# Side-chain substitutions in a nanobody against 6-carboxy-5,6,7,8-tetrahydropterin synthase

The site on this actinomycete enzyme, 6-carboxy-5,6,7,8-tetrahydropterin synthase, poses a problem of mixed chemistry. Its largely helical surface places small and aliphatic residues beside charged ones, so a binder must cover nonpolar patches without stripping water from charges it cannot pair. All structures and binding effects described here are computed predictions, and none is measured.

Target sequence: MYEAGTERGVRAFHTMPDMPPPEGEKHSHDYRLALVVSREQLDEKGMVVDLDVLVGALEDLTKQLQDNDLDEIVAPEIGKEAVTVEDFAHWVHGRIGAAIGTPGATLSVRVYENATEFGGYSGVLA

Starting nanobody: EVQLVESGGGLVQAGGSLRLSCVASGITVSTSLLAWYRQPPGNERDWVATIYKEATNYADSVKGRFTVSRDNAKNTLYLQMNSLEPEDTATYYCWDFGNNIWGQGTLVTVSS

Computed backbone of the complex, before any changes:
């Protein structure tokens, strides 16, 4: 598989209902969103994906999220009250996938809350 | 308030051409990530093309026939559709990635 990817940091807030403080209260994480697109064959331009579009989409998405509450931005779109890192990864997959237009490629999203631990979602783009 | 308004749809014979317009307000087309989607009757919306700055990308089914462009002075996104086929019959939507806003769509019907 050929791969192309990018990553970007973003600080955002959320609340985990039914948890004691601090998780049960609004708090922030410094997330790192890591994206990898993969294909078995390169396109006619010799690329996996247009990296300018991938980078631009992630930059725009992180600007929308920066210092904002995921429960207000992400949760409504996924029909949930709270946003886990796996749900966040799935939402990022959907938004980035719609922008980059690479049907048949696989997009892998990892959302890191710290240096080493992540929740993720991977799926073939439609 | 962001608004996108598509126009230019209509009835056209197979092999013909149409140019769709998407007039934007509340965003700047030259710096926005914008896309065209289409929804064939009774089907899901399909991606058609994306434009962001200098980058343009197209679905395989439309490559070589469709061209996305914009006029920054008019804050308008265009889709030039050539060599139209009956399978291109759909409602065409423009989409603003940054605000996740869709236009109301414009219907294109391609007769054989």
């Amino acid at each position: 598989m050929y791969e192309a990817g990018t990553e970007r940091g973003v600080r955002a807030f959320h609340t985990m209902p039914d948890m004691p403080p601090p998780e049960g209260e609004k708090h922030s994480h410094d997330y790192r969103l890591a994206l990898v697109v993969s294909r078995e064959q390169l396109d006619e331009k010799g690329m996996v994906v247009d990296l300018d579009v991938l980078v631009g989409a992630l930059e725009d998405l992180t600007k929308q999220l920066q210092d904002n509450d995921l429960d207000e931005i992400v949760a409504p779109e996924i029909g949930k009250e709270a946003v886990t890192v796996e749900d966040f990864a799935h939402w990022v997959h959907g938004r980035i996938g719609a922008a980059i237009g690479t049907p048949g490629a696989t997009l892998s999203v990892r959302v890191y809350e710290n240096a080493t631990e992540f929740g993720g979602y991977s799926g073939v783009l439609a | 308030e962001v608004q996108l308004v598509e126009s230019g749809g209509g009835l056209v014979q197979a092999g013909g051409s149409l140019r769709l317009s998407c007039v934007a307000s509340g965003i700047t087309v030259s710096t926005s990530l914008l896309a065209w989607y289409r929804q064939p009757p009774g089907n899901e919306r399909d991606w058609v093309a994306t434009i962001y700055k200098e980058a343009t990308n197209y679905a395989d089914s439309v490559k070589g026939r469709f061209t996305v462009s914009r006029d920054n002075a008019k804050n308008t996104l265009y889709l030039q559709m050539n060599s139209l086929e009956p399978e291109d019959t759909a409602t065409y939507y423009c989409w603003d990635f940054g605000n996740n806003i869709w236009g109301q769509g414009t219907l294109v019907t391609v007769s054989s």

Numbering is sequential along each chain and follows no antibody scheme. Each round modifies the parent, meaning the best design so far.

## Round 1: T50L, Y52N

In the binder's CDR2, T50 hydrogen-bonds to the backbone of target A99, and Y52 rests on target G56. The predicted effect of T50L with Y52N is much weaker binding, and the parent stays. No reliable pose emerges. Losing either the hydroxyl at 50 or the ring at 52 could be responsible.

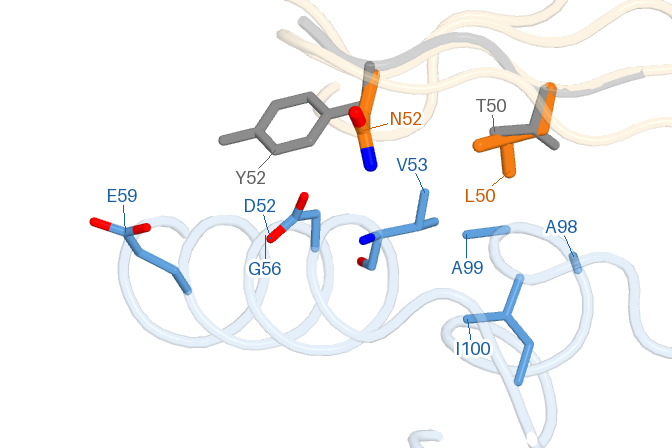
T50L and Y52N overlaid on the parent's pose near target G56 and A99, with old side chains gray, new ones orange and target residues blue. Throughout, dashed lines are the polar contacts of just the one model drawn; some don't hold up in repeat predictions, and the text doesn't count them.

## Round 2: F97V

Binder F97, in CDR3, packs against target A57, D60, L61, R95 and A99, and its backbone hydrogen-bonds to R95. With F97V, the interface is likely far worse than the parent's, which is retained. Valine keeps only the A99 contact, and binder N57 loses its hold on target D50. The short, branched side chain probably cannot span this patch.

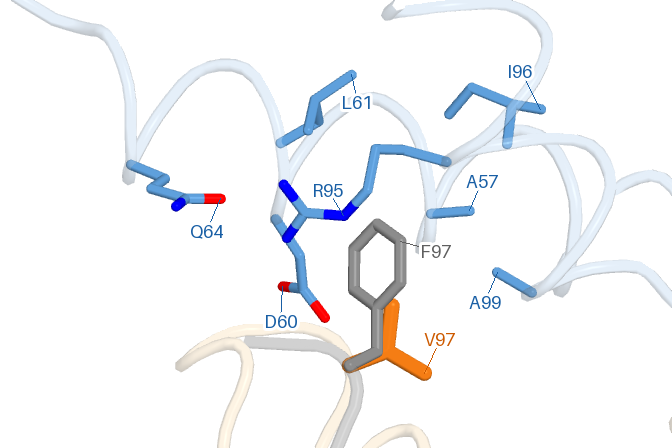
F97V with target A57, D60, L61, R95 and A99.

## Round 3: L33N, K53L, F97W

Binder L33, in CDR1, covers target A57 and A99 alongside F97, while binder K53 has no persistent contact. Together, L33N, K53L and F97W are predicted to be highly detrimental to binding, and are discarded. The complex cannot be placed with confidence. An amide against two alanine methyl groups is one plausible cost, and tryptophan's bulk another.

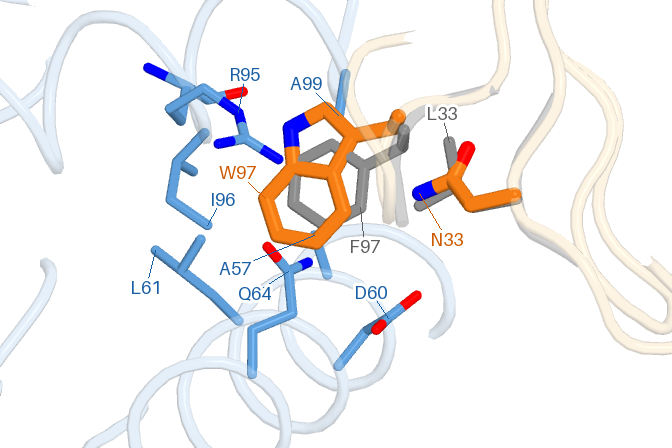
F97W and L33N overlaid on the parent's pose near target A57, L61 and A99.

## Round 4: L33N, F97L, N100V

These substitutions alter both binder residues covering target A57, along with binder N100, which hydrogen-bonds to target E77 and lies against R95. Predicted binding deteriorates sharply, so the parent stands. The pose is again uncertain. Nonpolar cover at 33 and hydrogen-bonding capacity at 100 are removed together, and this variant cannot assign the loss to any one change.

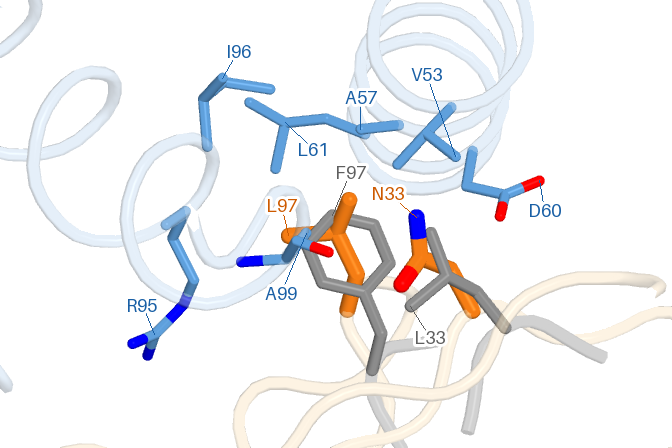
F97L and L33N with target A57, L61, R95 and A99.

## Round 5: F97L

Here leucine alone replaces the binder ring that spans target A57, D60, L61, R95 and A99. F97L appears to improve predicted binding, and the variant becomes the parent.

Leucine retains A57, R95 and A99, plus the backbone bond to R95. Binder Y52 gains a hydrogen bond to target E59, and binder N57 exchanges target D50 for the backbone of I100, although binder D96 comes near the like-charged target D60. Leucine reaches farther than valine and may allow the binder to settle favorably. The result points to L33N, N100V or the combination as the problem in round 4.

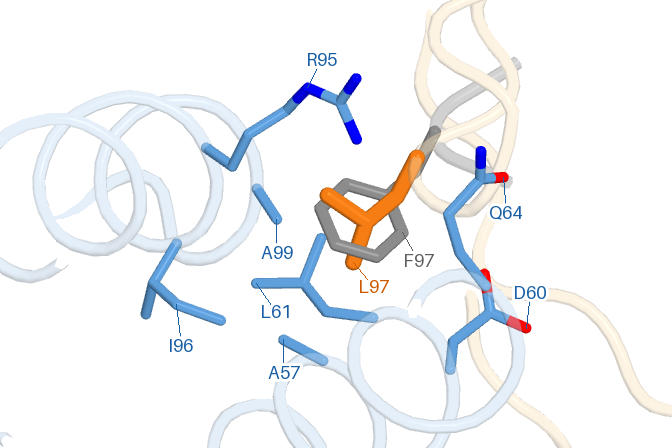
F97L with target A57, D60, L61, R95 and A99.

## Round 6: L33F, L97F, N99Y

Binder L33 now contacts target A57, D60 and A99, L97 contacts A57, R95 and A99, and N99 only grazes target Q64. Installing the three aromatic residues greatly decreases predicted affinity, and the parent is kept. No dependable pose results. Phenylalanine at 97 is accommodated in the starting design, so crowding by the added rings is a reasonable suspicion.

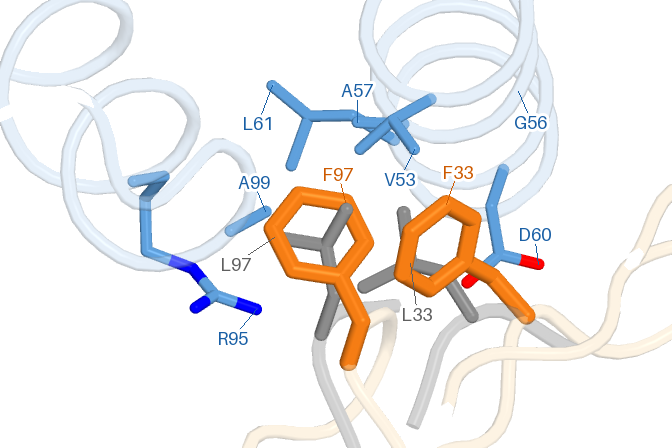
L97F and L33F with target A57, D60, R95 and A99.

## Round 7: S32H, Y52L, W95D

Binder S32 skims target D60, Y52 engages target G56 and E59, and W95 covers target A98 and A99. The expected effect of S32H, Y52L and W95D is far weaker binding, and none is adopted. The binding arrangement is unresolved. Aspartate is a poor chemical match for two alanines, though the changes at 32 and 52 may also contribute.

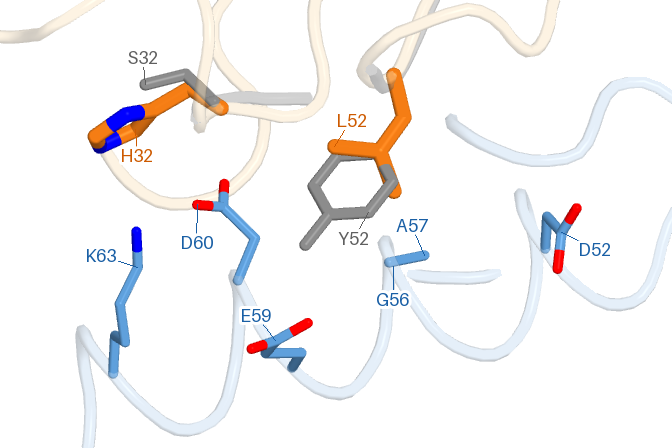
Y52L and S32H overlaid on the parent's pose near target G56, E59 and D60.

## Round 8: A55R

Binder A55, in CDR2, sits in marginal contact with target D50, D52 and V53. The A55R interface is likely worse than the parent's, so alanine stays.

Arginine packs against target D52 and forms a salt bridge with it. However, hydrogen bonds are lost between binder N57 and the target I100 backbone, and between the binder G98 backbone and target D60. An ion pair at the periphery may not repay these disturbances.

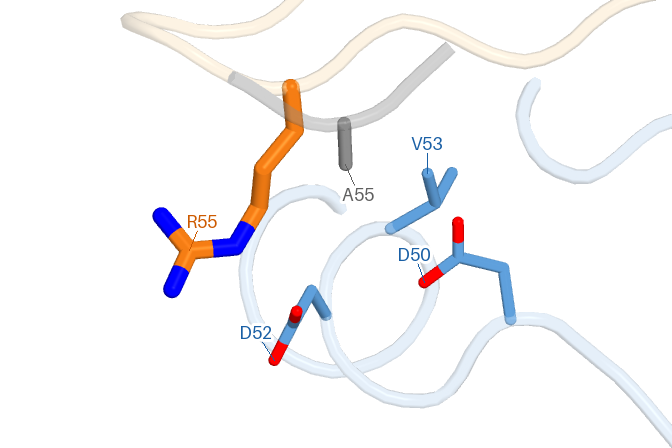
A55R with target D50, D52 and V53.

## Round 9: T56S, N100S

Binder T56 brushes target D50, while N100 bonds to target E77 and packs against R95. Relative to the parent, T56S with N100S is predicted to be detrimental to binding, and the pair is dropped. Binder S56 remains peripheral, and S100 keeps R95 but loses E77. Serine's shorter reach may explain the decline, although its effect at 100 is not isolated.

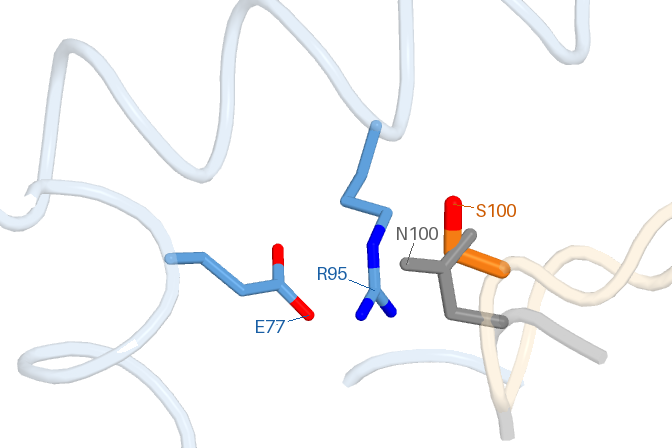
N100S with target E77 and R95.

## Round 10: L33I, K53L, L97W

Binder L33 and L97 share the patch around target A57 and A99, and K53 makes no lasting contact. After L33I, K53L and L97W, predicted binding deteriorates markedly, leaving the parent in place.

Binder I33 still covers both alanines, and L53 remains free. W97 packs broadly across target A57, D60, L61, R95, A98 and A99, and adds a hydrogen bond to the R95 backbone. Yet binder Y37 and T50 lose their bonds to the backbones of target A98 and A99, and binder Y52 loses target E59. The larger ring may gain its contacts by displacing these anchors.

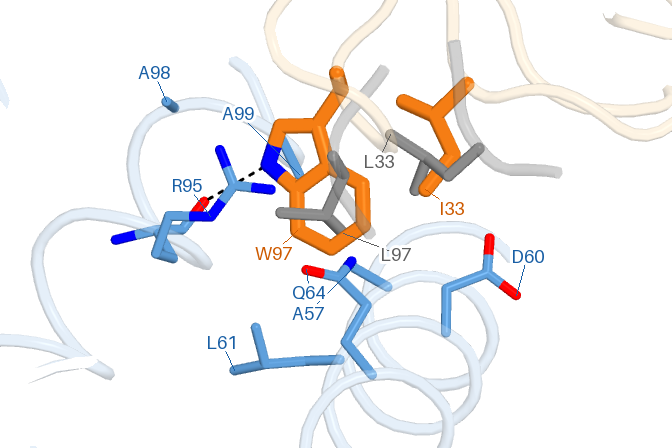
L97W and L33I with target A57, L61, R95, A98 and A99.

## Round 11: Y52N

Binder Y52 lies over target G56 and hydrogen-bonds to E59. Y52N alone appears to impair predicted binding severely, and is not carried forward. The prediction yields no trustworthy pose. Glycine leaves the target helix exposed, and asparagine is probably too short and polar to cover it while reaching a neighboring carboxylate. This substitution could by itself account for round 1.

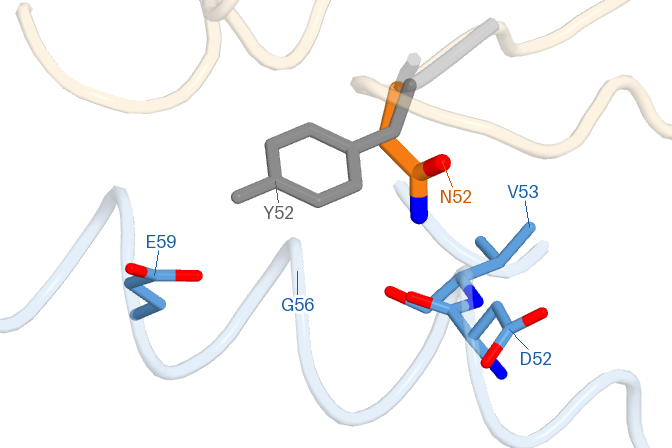
Y52N overlaid on the parent's pose near target G56 and E59.

## Round 12: Y52K, A55S, T56I

Binder Y52, which engages target G56 and E59, changes together with A55 and T56, both loosely adjacent to target D50. The combination increases predicted affinity and becomes the parent.

Binder K52 still covers G56 and now forms a salt bridge with target D60. S55 remains marginal, and I56 has no stable contact. The binder L33 backbone bonds to D60, binder N57 returns from target I100 to D50, and binder L97 loses packing against target R95 and A99. Lysine plausibly supplies both a hydrocarbon stem for the glycine and a charge for the acid, but its contribution is not tested separately.

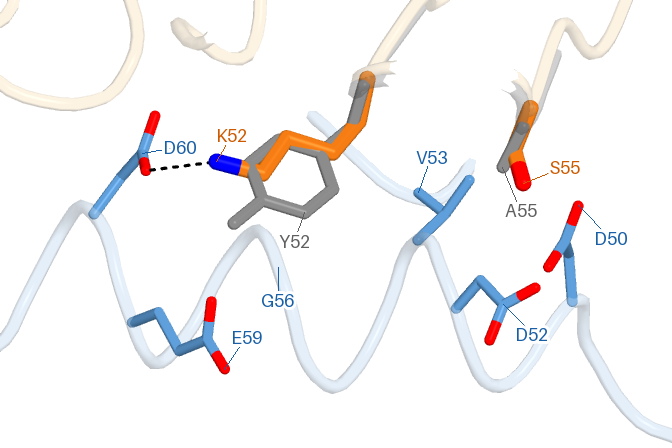
Y52K and A55S with target D50, D52, G56 and D60.

## Round 13: T50F

Binder T50 hydrogen-bonds to the backbone of target A99. The computed effect of T50F is much weaker binding, so threonine is kept. No convincing pose is found. Phenylalanine removes the hydroxyl and adds bulk, as leucine does in round 1, suggesting that this position suits a small polar residue.

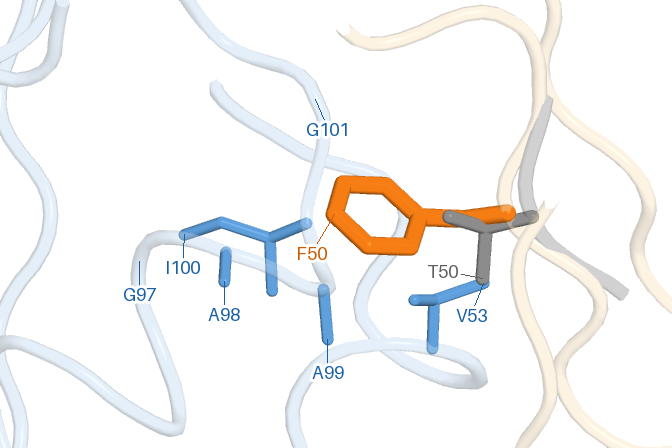
T50F overlaid on the parent's pose near target A98, A99 and I100.

## Round 14: L33N, K52Y, S55R

Binder L33 covers target A57 and A99, K52 pairs with target D60, and S55 lies lightly against target D50, D52 and V53. With L33N, K52Y and S55R, the interface is likely far worse than the parent's, and the set is rejected. The pose is indeterminate. The lysine's charge is removed, and the other two new residues have each appeared in unfavorable variants, so several causes are possible.

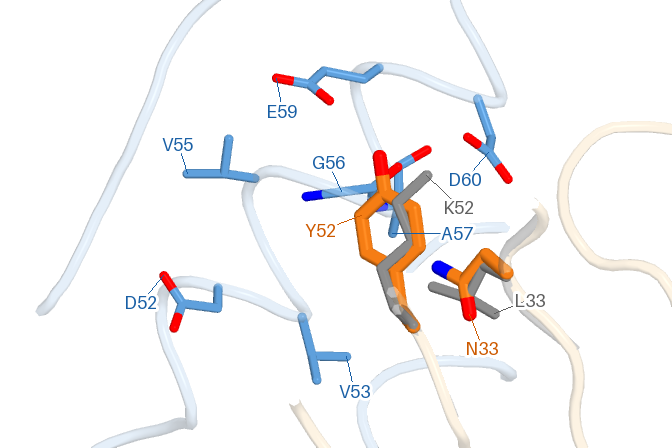
L33N and K52Y overlaid on the parent's pose near target G56, A57 and D60.

## Round 15: L97F, G98I

In this parent, binder L97 packs against target A57, D60 and L61, while G98 makes only glancing contact with target D60, Q64 and R95. L97F with G98I is predicted to be beneficial for binding, and the variant becomes the parent.

Binder F97 contacts target A57, L61, R95, I96 and A99. I98 packs against target D60, L61 and Q64, with backbone bonds to Q64 and R95. Binder W47 regains target P103, while the L33 backbone bond to target D60 disappears. Isoleucine seems to fill space that glycine leaves empty. Since leucine outperforms phenylalanine in round 5, the preference at 97 may depend on the surrounding residues.

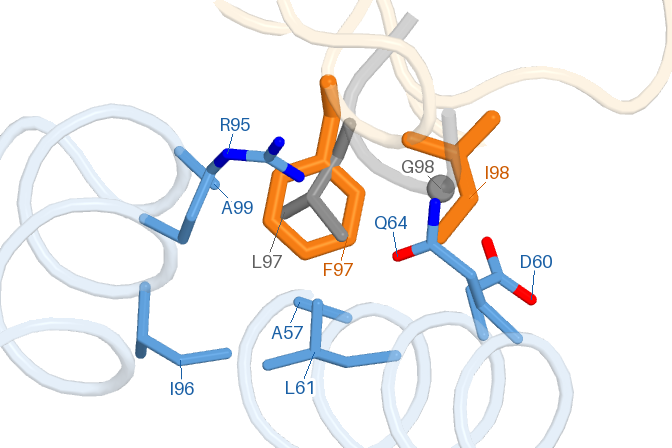
L97F and G98I with target D60, L61, Q64, R95 and I96.

## Round 16: K52Y, S55A, I98G

These reversions affect binder K52, paired with target D60; S55, at the rim near target D52; and I98, packed against target D60, L61 and Q64. Predicted binding deteriorates greatly, and the parent is retained.

Binder Y52 covers target G56 without a salt bridge, A55 stays marginal, and G98 keeps only a backbone bond to Q64. Binder F97 shifts from target I96 to D60. Because F97 is present in both designs, the ring alone cannot explain the parent's advantage, which probably involves K52, I98 or both.

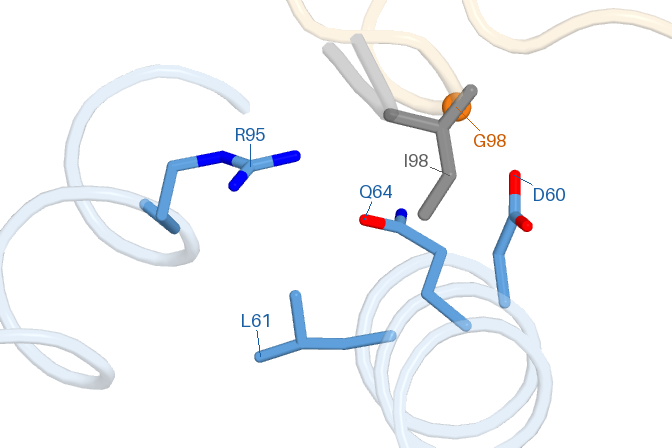
I98G with target D60, L61, Q64 and R95.

## Round 17: N57F, W95M, N100S

Binder N57 hydrogen-bonds to and packs against target D50, W95 covers target A98 and A99, and N100 rests on target R95. N57F, W95M and N100S together appear to impair predicted binding severely, and are not kept. No well-defined pose remains. A nonpolar ring beside a carboxylate and reduced cover of the alanines are both plausible penalties.

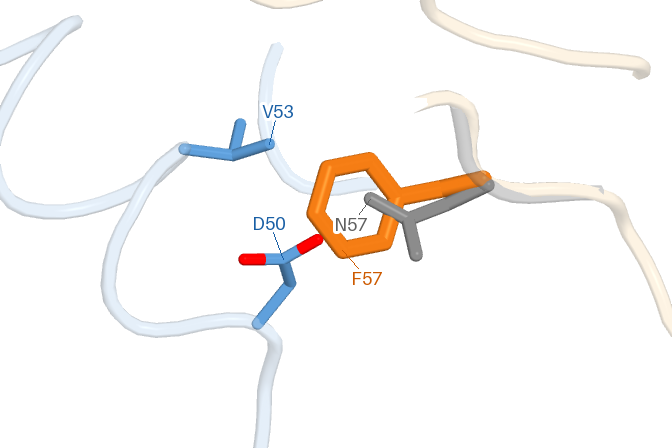
N57F overlaid on the parent's pose near target D50 and V53.

## The best design and what the site favors

The round 15 design is the best overall, with a confidently modelled interface and far better predicted binding than the start. It carries Y52K, A55S, T56I and G98I, with phenylalanine restored at 97.

Final nanobody: EVQLVESGGGLVQAGGSLRLSCVASGITVSTSLLAWYRQPPGNERDWVATIKKESINYADSVKGRFTVSRDNAKNTLYLQMNSLEPEDTATYYCWDFINNIWGQGTLVTVSS

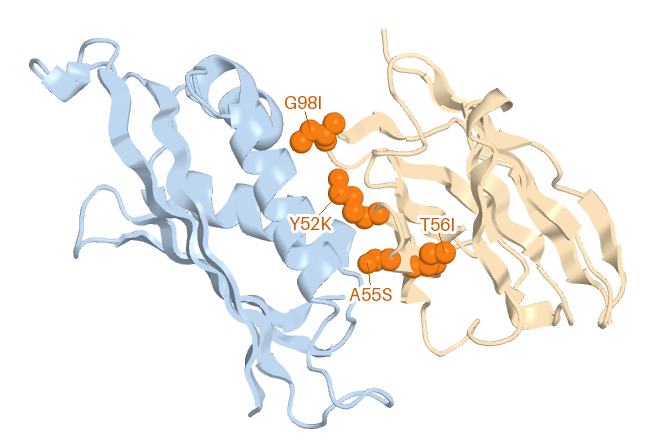
The final complex, with the target pale blue, the binder pale orange and side chains that differ from the start as orange spheres.

The predictions favor a fitted nonpolar core. Binder L33, W95, F97 and I98 cover the surface formed by target A57, L61, I96, A98 and A99, while framework W47 rests on target G101 and P103. Position 97 accepts leucine or phenylalanine according to context, and the best design pairs phenylalanine with an aliphatic side chain at 98.

Around this core, the predictions favor polar groups that reach specific partners. Binder Y37 and T50 bond to the backbones of target A98 and A99, and binder N57 bonds to target D50. Binder K52 covers target G56 and pairs with D60, and framework K63 pairs with target E44.

Single substitutions argue against valine at binder position 97, asparagine at 52, phenylalanine at 50 and arginine at 55. Combined substitutions cast less certain doubt on polar residues at 33 or 95, tryptophan at 97 and serine at 100. The predictions favor added packing and charge pairing that leave the hydrogen bonds to the target's backbone intact.